Scientist: A cysteine lies among the phenylalanines at this site on the target, the siphovirus-type tail component RIFT-related domain-containing protein from Bacillales.

The target's sequence is: MGVSFNGSHCKTVGLDVLDIRRPIMAETKDTYIDIPHKSGSVLIPDGTATDILIEVDFELDAPRGVSFFNACRAVGAWLTTNSRAPLIFDDDPDYTYSAKVDGGVDSMERIARYGTFTVTFRALPYEVI

The starting design, a two-helix minibinder of 64 residues, is: PSKEELEEEIEEELKWYFFMESLKKVLKLQQGGKASPEDREKIFEETERKFEESMAKVRAALAQ

Backbone model:
């Protein structure tokens, strides 16, 4: 299982996908206003959707013939974009998200030569194309 | 564990630590709207230097 981002498949930079967490539905841009001393809140509907957050768990197995820090450089270049870039999952190859990495990377777990980490992609809430 | 085995384990821990630190720095630079190849390379060069400095200290400590 894998993903393509920024014009290249994750395996080209030594990454395997362990898990993908995609929301089923985008959240709307509604606003809720609390009124002091009153239960509940007032909804101000917007009718549009917010960006979605897609979490991907990656495993990096640094190639034996490539230095570890060169593998790290390849991963860094792959994840870095100036703007949103195409994000396409192997299990749904006809659906293209427009996404950019949101914030940093989370959590590292190492087992021997393998390291795992989570990347969050902030994507537009609709297919581009 | 032998000194060689201990050194190898420490080296792997430091590699992964510095990888995560460099990636965090690169992605933070991207949040500022600029992550040129030159800017990324400076981060990775510094990371690699710090890794080598740390390993030199580890090797010295294990030699005693």
């Amino acid at each position: 299982m894998g993903v393509s981002f920024n014009g290249s498949h994750c395996k080209t930079v030594g990454l395997d996908v362990l898990d993908i967490r995609r929301p089923i539905m985008a959240e709307t841009k509604d606003t809720y206003i609390d009124i002091p001393h009153k239960s509940g809140s007032v909804l101000i509907p917007d009718g549009t959707a917010t960006d979605i957050l897609i979490e991907v768990d990656f495993e990096l197995d640094a190639p034996r013939g490539v230095s570890f820090f060169n593998a790290c450089r390849a991963v860094g270049a792959w994840l870095t974009t100036n703007s949103r870039a195409p994000l396409i999952f192997d299990d749904d190859p006809d659906y293209t998200y427009s996404a950019k990495v949101d914030g940093g990377v989370d959590s590292m777990e190492r087992i021997a030569r393998y390291g795992t980490f989570t990347v969050t992609f902030r994507a537009l809430p609709y297919e581009v194309i | 564990p032998s000194k060689e085995e201990l050194e190898e384990e420490i080296e792997e821990e430091l590699k992964w630590y510095f990888f995560m630190e460099s990636l965090k720095k690169v992605l933070k630079l991207q949040q500022g709207g600029k992550a040129s190849p030159e800017d990324r390379e400076k981060i990775f060069e510094e990371t690699e230097r710090k890794f080598e400095e740390s390993m030199a200290k580890v090797r010295a400590a294990l030699a005693q």

Colleague: Every structure and binding change here is a computational prediction, not an observation.

Scientist: The first trial is W16F. The binder's Trp16, in helix 1, rests against target Leu60, Phe68, Met108, Arg110, Tyr114 and Gly115. What happens?

Colleague: The mutation is predicted to be neutral, so the parent, our best design so far, stays. Phe16 keeps Tyr114 and Gly115 and trades the rest for target Ser107 and Thr116, which may compensate.

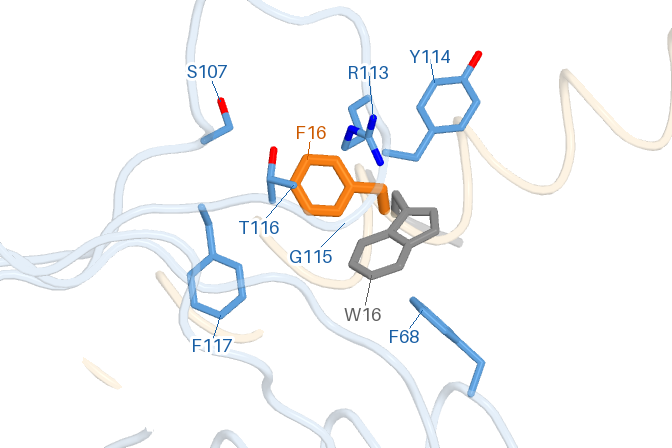
W16F is shown near target Phe68, Ser107 and Tyr114, with the old side chain gray, the new one orange and target residues blue. Each close-up shows one of several predicted models, with close polar atoms joined by dashes; the description keeps to bonds found in a majority of the models.

Scientist: What about E41I? In binder helix 2, Glu41 lies against target Arg73 and forms a salt bridge with it.

Colleague: That variant is predicted to bind more weakly. Ile41 makes no lasting contact with the target, and losing the charge pair is the likely cost.

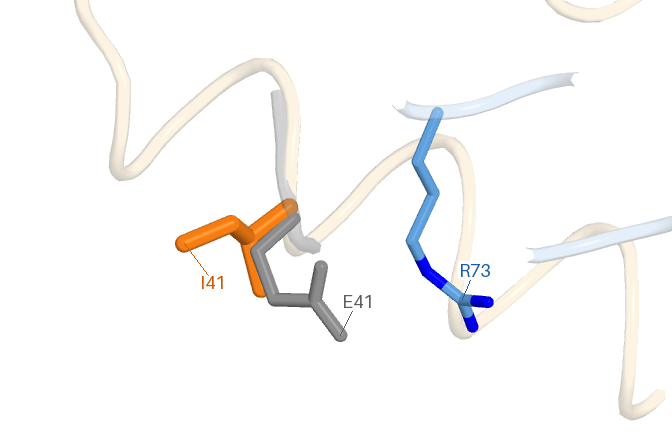
E41I is shown beside target Arg73.

Scientist: And F19V/L23I? Binder Phe19 touches target Leu60, Phe68, Cys72, Val75 and Phe117, while binder Leu23 meets Leu79 and Val105.

Colleague: The pair is strongly disfavored by the calculation. Val19 reaches only Phe68 and Cys72, and Ile23 shifts to target Met108. These beta-branched side chains probably fill the hydrophobic surface poorly, though their effects cannot be separated.

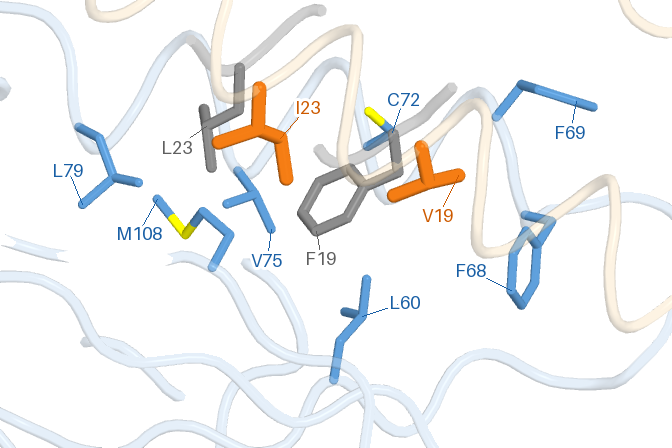
F19V/L23I is shown with target Phe68, Cys72, Leu79 and Met108.

Scientist: K24N changes binder Lys24, which only grazes target Val105. How does it fare?

Colleague: It is predicted to improve binding and becomes the parent. Asn24 hydrogen-bonds to the backbone of Val105, so a short amide seems to suit this exposed main chain. Binder Met20 also trades target Met108 for Ser107, and binder Val26 picks up Thr80.

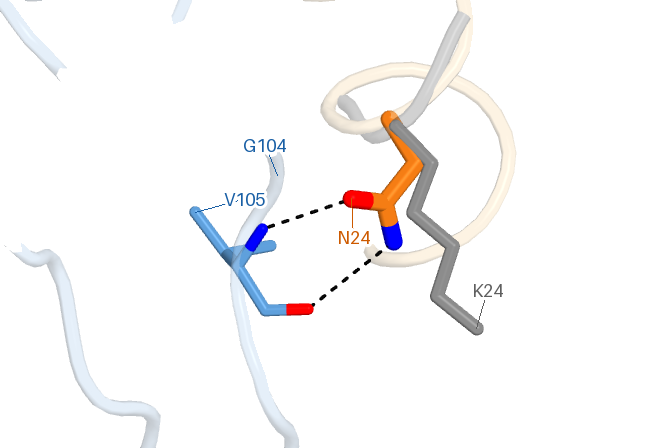
K24N is shown next to target Gly104 and Val105.

Scientist: Binder Lys15 leans on target Phe68. What does K15Q do?

Colleague: Predicted binding is about the same, and the parent keeps lysine. Gln15 still touches Phe68, suggesting that this contact does not need a positive charge.

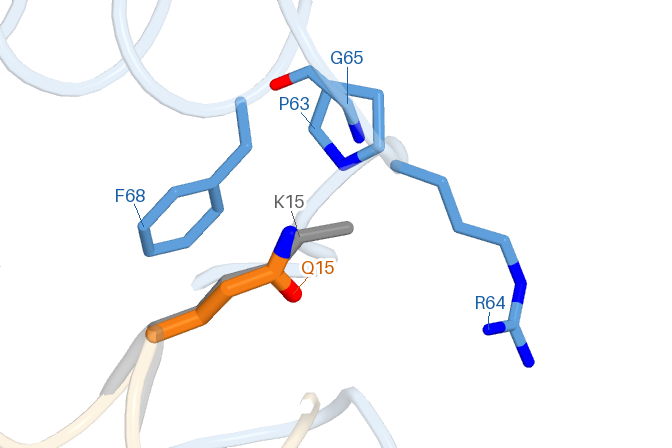
K15Q is shown near target Gly65 and Phe68.

Scientist: In E9Q/E13Y, both binder glutamates start with salt bridges to target Arg110. What is the result?

Colleague: Together the mutations are predicted to impair binding. Gln9 has no stable partner, Tyr13 lies against target Tyr114, and binder Trp16 loses Arg110. Disruption around that arginine could be responsible, but this trial cannot separate charge from shape.

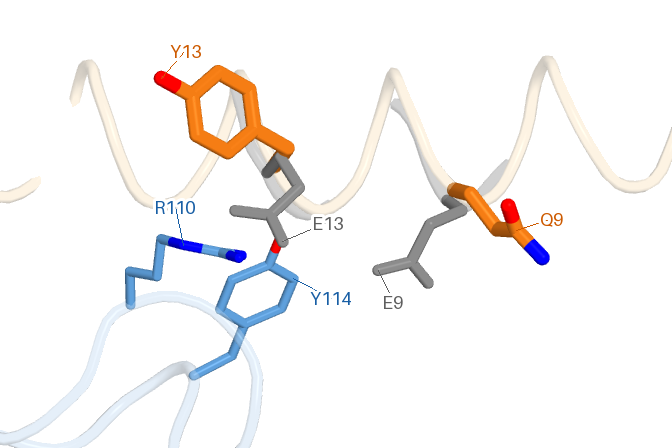
E9Q/E13Y is shown with target Arg110 and Tyr114.

Scientist: What if E13K reverses the charge of binder Glu13, which pairs with target Arg110?

Colleague: That is predicted to be neutral and is not kept. Lys13 moves to target Tyr114, while binder Glu9 and Trp16 also let go of Arg110. Those salt bridges therefore appear dispensable, or at least replaceable.

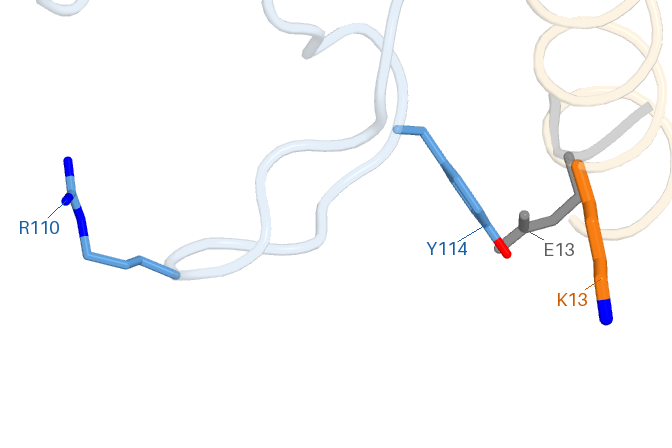
E13K is shown with target Arg110 and Tyr114.

Scientist: Next is L23Y. In this parent, binder Leu23 sits among target Val75, Leu79, Val105 and Phe117.

Colleague: It is predicted to be highly deleterious. No reliable bound arrangement emerges, so the new contacts are unknown. A large ring with a polar hydroxyl plausibly does not fit this nonpolar pocket.

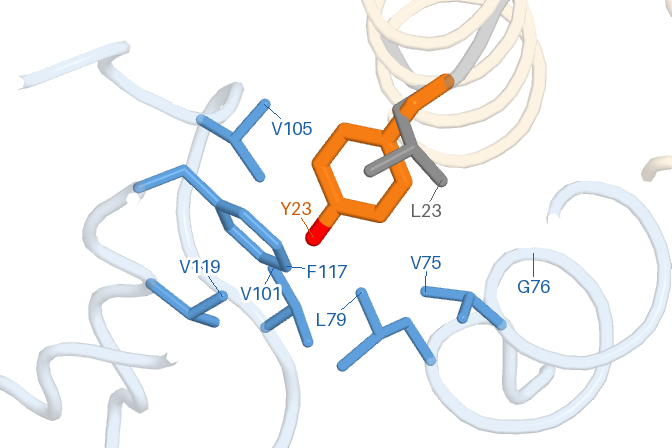
L23Y is overlaid on the parent's pose, among target Val75, Leu79, Val105 and Phe117.

Scientist: How about F44D? Phe44, on binder helix 2, covers target Cys72 and Arg73.

Colleague: The variant is predicted to bind far more weakly. Asp44 gains a salt bridge with Arg73 but leaves Cys72, and the binder's bridges to target Arg110 disappear. A charge pair apparently cannot replace the ring's broad nonpolar contact.

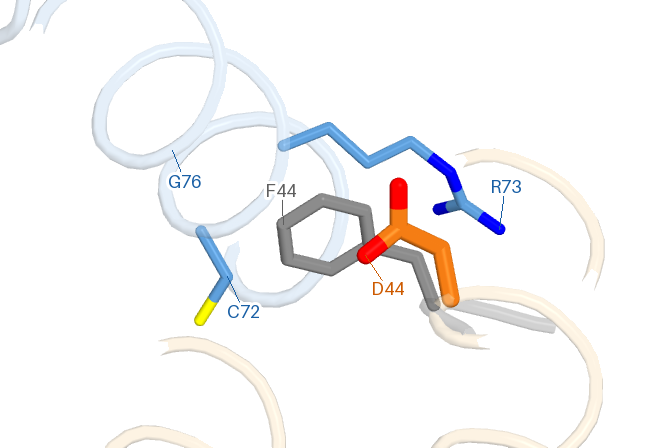
F44D is shown against target Cys72, Arg73 and Gly76.

Scientist: L23R returns to binder Leu23, surrounded by target Val75, Leu79, Val105 and Phe117. What comes of it?

Colleague: The calculation strongly disfavors it and cannot place the binder with confidence. Burying a charge is costly, and together with the tyrosine result this suggests a pocket suited to a modest, nonpolar side chain.

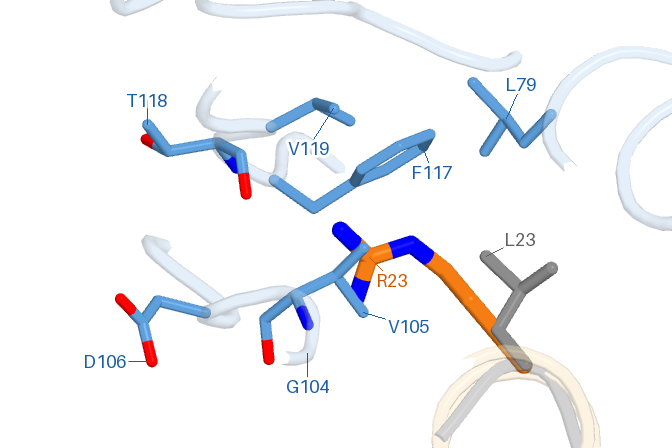
L23R is overlaid on the parent's pose, near target Leu79, Val105 and Phe117.

Scientist: Then comes E8H/R40W. Binder Glu8 has no persistent target contact, while binder Arg40 touches target Ala77 and Thr80, hydrogen-bonding to the latter.

Colleague: The combination is predicted to impair binding severely. His8 also lacks a partner, Trp40 keeps only a contact with Thr80, without the hydrogen bond, and the bridges to target Arg110 vanish. Position 40 is the likelier cause, being at the interface, but neither mutation is tested alone.

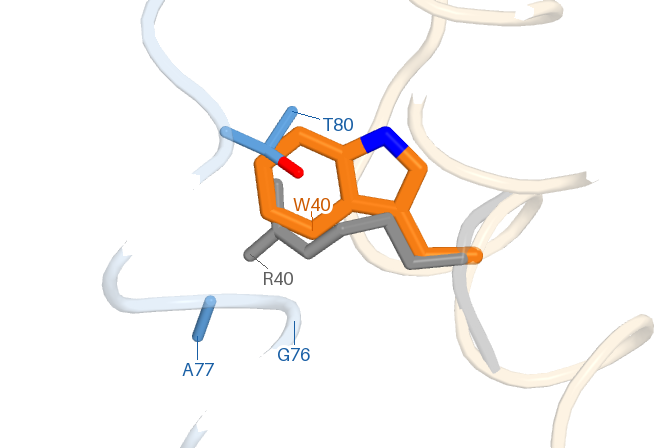
R40W is shown near target Gly76, Ala77 and Thr80.

Scientist: And E13Q/E48I? Binder Glu13 pairs with target Arg110, and binder Glu48 touches Phe69 while pairing with Arg73.

Colleague: The pair is predicted to be neutral, leaving the parent unchanged. Gln13 only brushes Arg110, and Ile48 retains Phe69 without the salt bridge. Nonpolar contact may be enough at position 48.

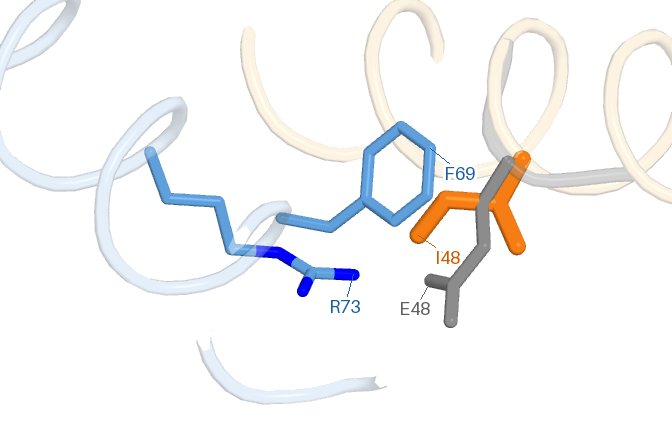
E48I is shown with target Phe69 and Arg73.

Scientist: What of A35I/T47A? Ala35, in the binder's loop, scarcely reaches target Asn82, and Thr47, in helix 2, has no regular contact in this parent.

Colleague: This variant is predicted to bind more tightly, and both mutations join K24N in the parent. The backbone of Ile35 hydrogen-bonds to Asn82, Ala47 skims target Phe69, and binder Gln30 gains a hydrogen bond to the backbone of target Leu79. Isoleucine may settle the loop and alanine may stabilize the helix, but neither can be credited alone.

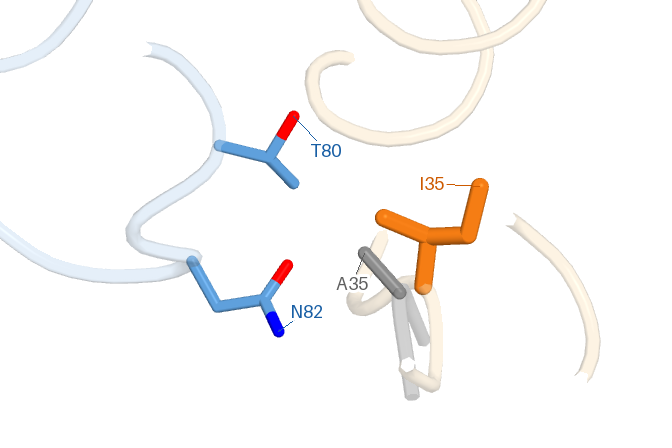
A35I is shown near target Thr80 and Asn82.

Scientist: Now E13Y comes by itself, replacing the binder glutamate that pairs with target Arg110. How does it do?

Colleague: It is predicted to be deleterious. Tyr13 contacts target Tyr114, and binder Glu9 and Trp16 lose Arg110. The neutral lysine causes similar shifts, so the contacts do not fully explain this. The ring's bulk is a more plausible cause than the lost charge.

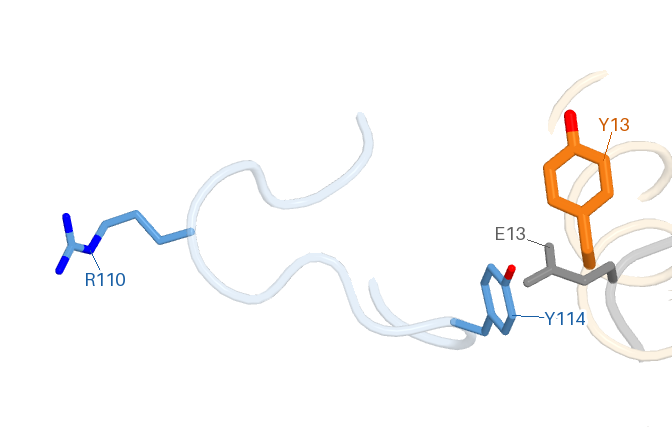
E13Y is shown with target Arg110 and Tyr114.

Scientist: Binder Leu27 nestles against target Leu79, Val101 and Gly104. What happens with L27N?

Colleague: It is predicted to bind much more weakly. Asn27 keeps Val101, reaches target Met108, and hydrogen-bonds to Ser107 and the backbone of Asp102, but abandons Leu79 and Gly104. The new bonds probably cannot repay the lost hydrophobic contact and the cost of stripping water from an amide.

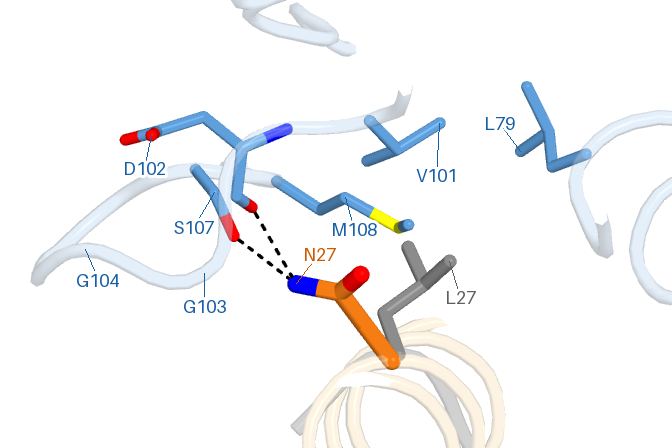
L27N is shown among target Leu79, Val101, Asp102 and Ser107.

Scientist: And F44Y? Binder Phe44 now lies across target Cys72, Arg73 and Gly76.

Colleague: The calculation disfavors it. Tyr44 holds only Arg73, and binder Gln30 and Ile35 lose their hydrogen bonds to target Asn82. As with aspartate, a polar group seems ill suited to this close fit against the target's helix.

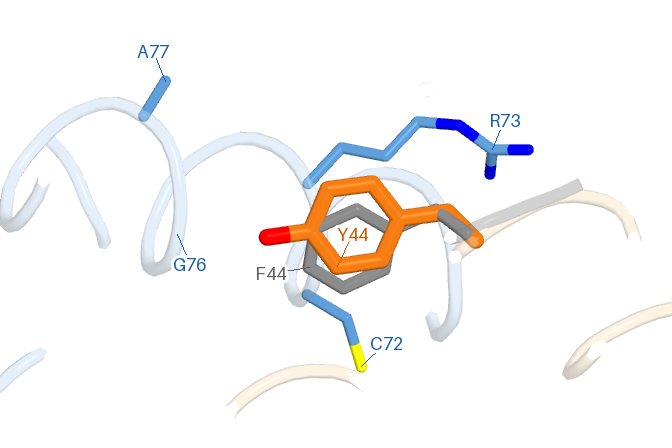
F44Y is shown against target Cys72, Arg73, Gly76 and Ala77.

Scientist: Which design is best overall?

Colleague: The one carrying K24N/A35I/T47A, which is predicted to bind far more tightly than the start, with a confidently modelled interface.

Its sequence is: PSKEELEEEIEEELKWYFFMESLNKVLKLQQGGKISPEDREKIFEEAERKFEESMAKVRAALAQ

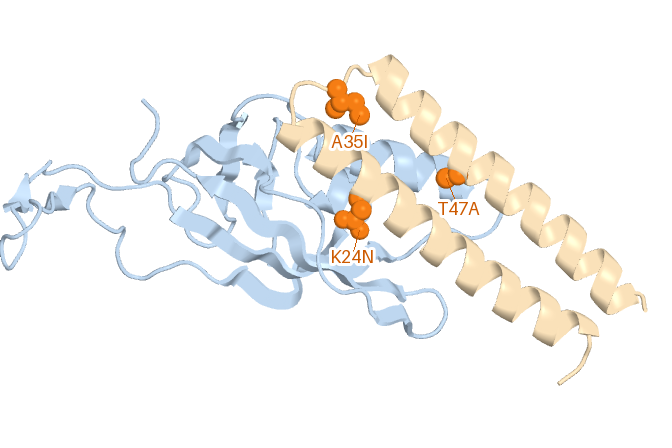
The final complex is shown with the target pale blue, the binder pale orange and the K24N/A35I/T47A side chains as orange spheres.

Scientist: So what does this target want from a binder?

Colleague: The predictions favor a closely fitted hydrophobic center: binder Leu23 and Leu27 around target Leu79, and binder Phe44 over Cys72 and Gly76. Binder Phe19 probably belongs here too, though it changes only in a pair, and position 16 accepts tryptophan or phenylalanine.

Around that center they favor hydrogen bonds involving backbone, from binder Asn24 to target Val105 and possibly from Gln30 and Ile35 to the region of target Asn82. Binder Glu41 appears worth keeping opposite Arg73, whereas the charges at binder positions 13, 15 and 48 look negotiable.

They argue against polar or charged groups at binder positions 23, 27 and 44, even those that add a hydrogen bond or salt bridge, and against tyrosine at 13. Less certainly, they also disfavor valine at 19, isoleucine at 23 and tryptophan at 40.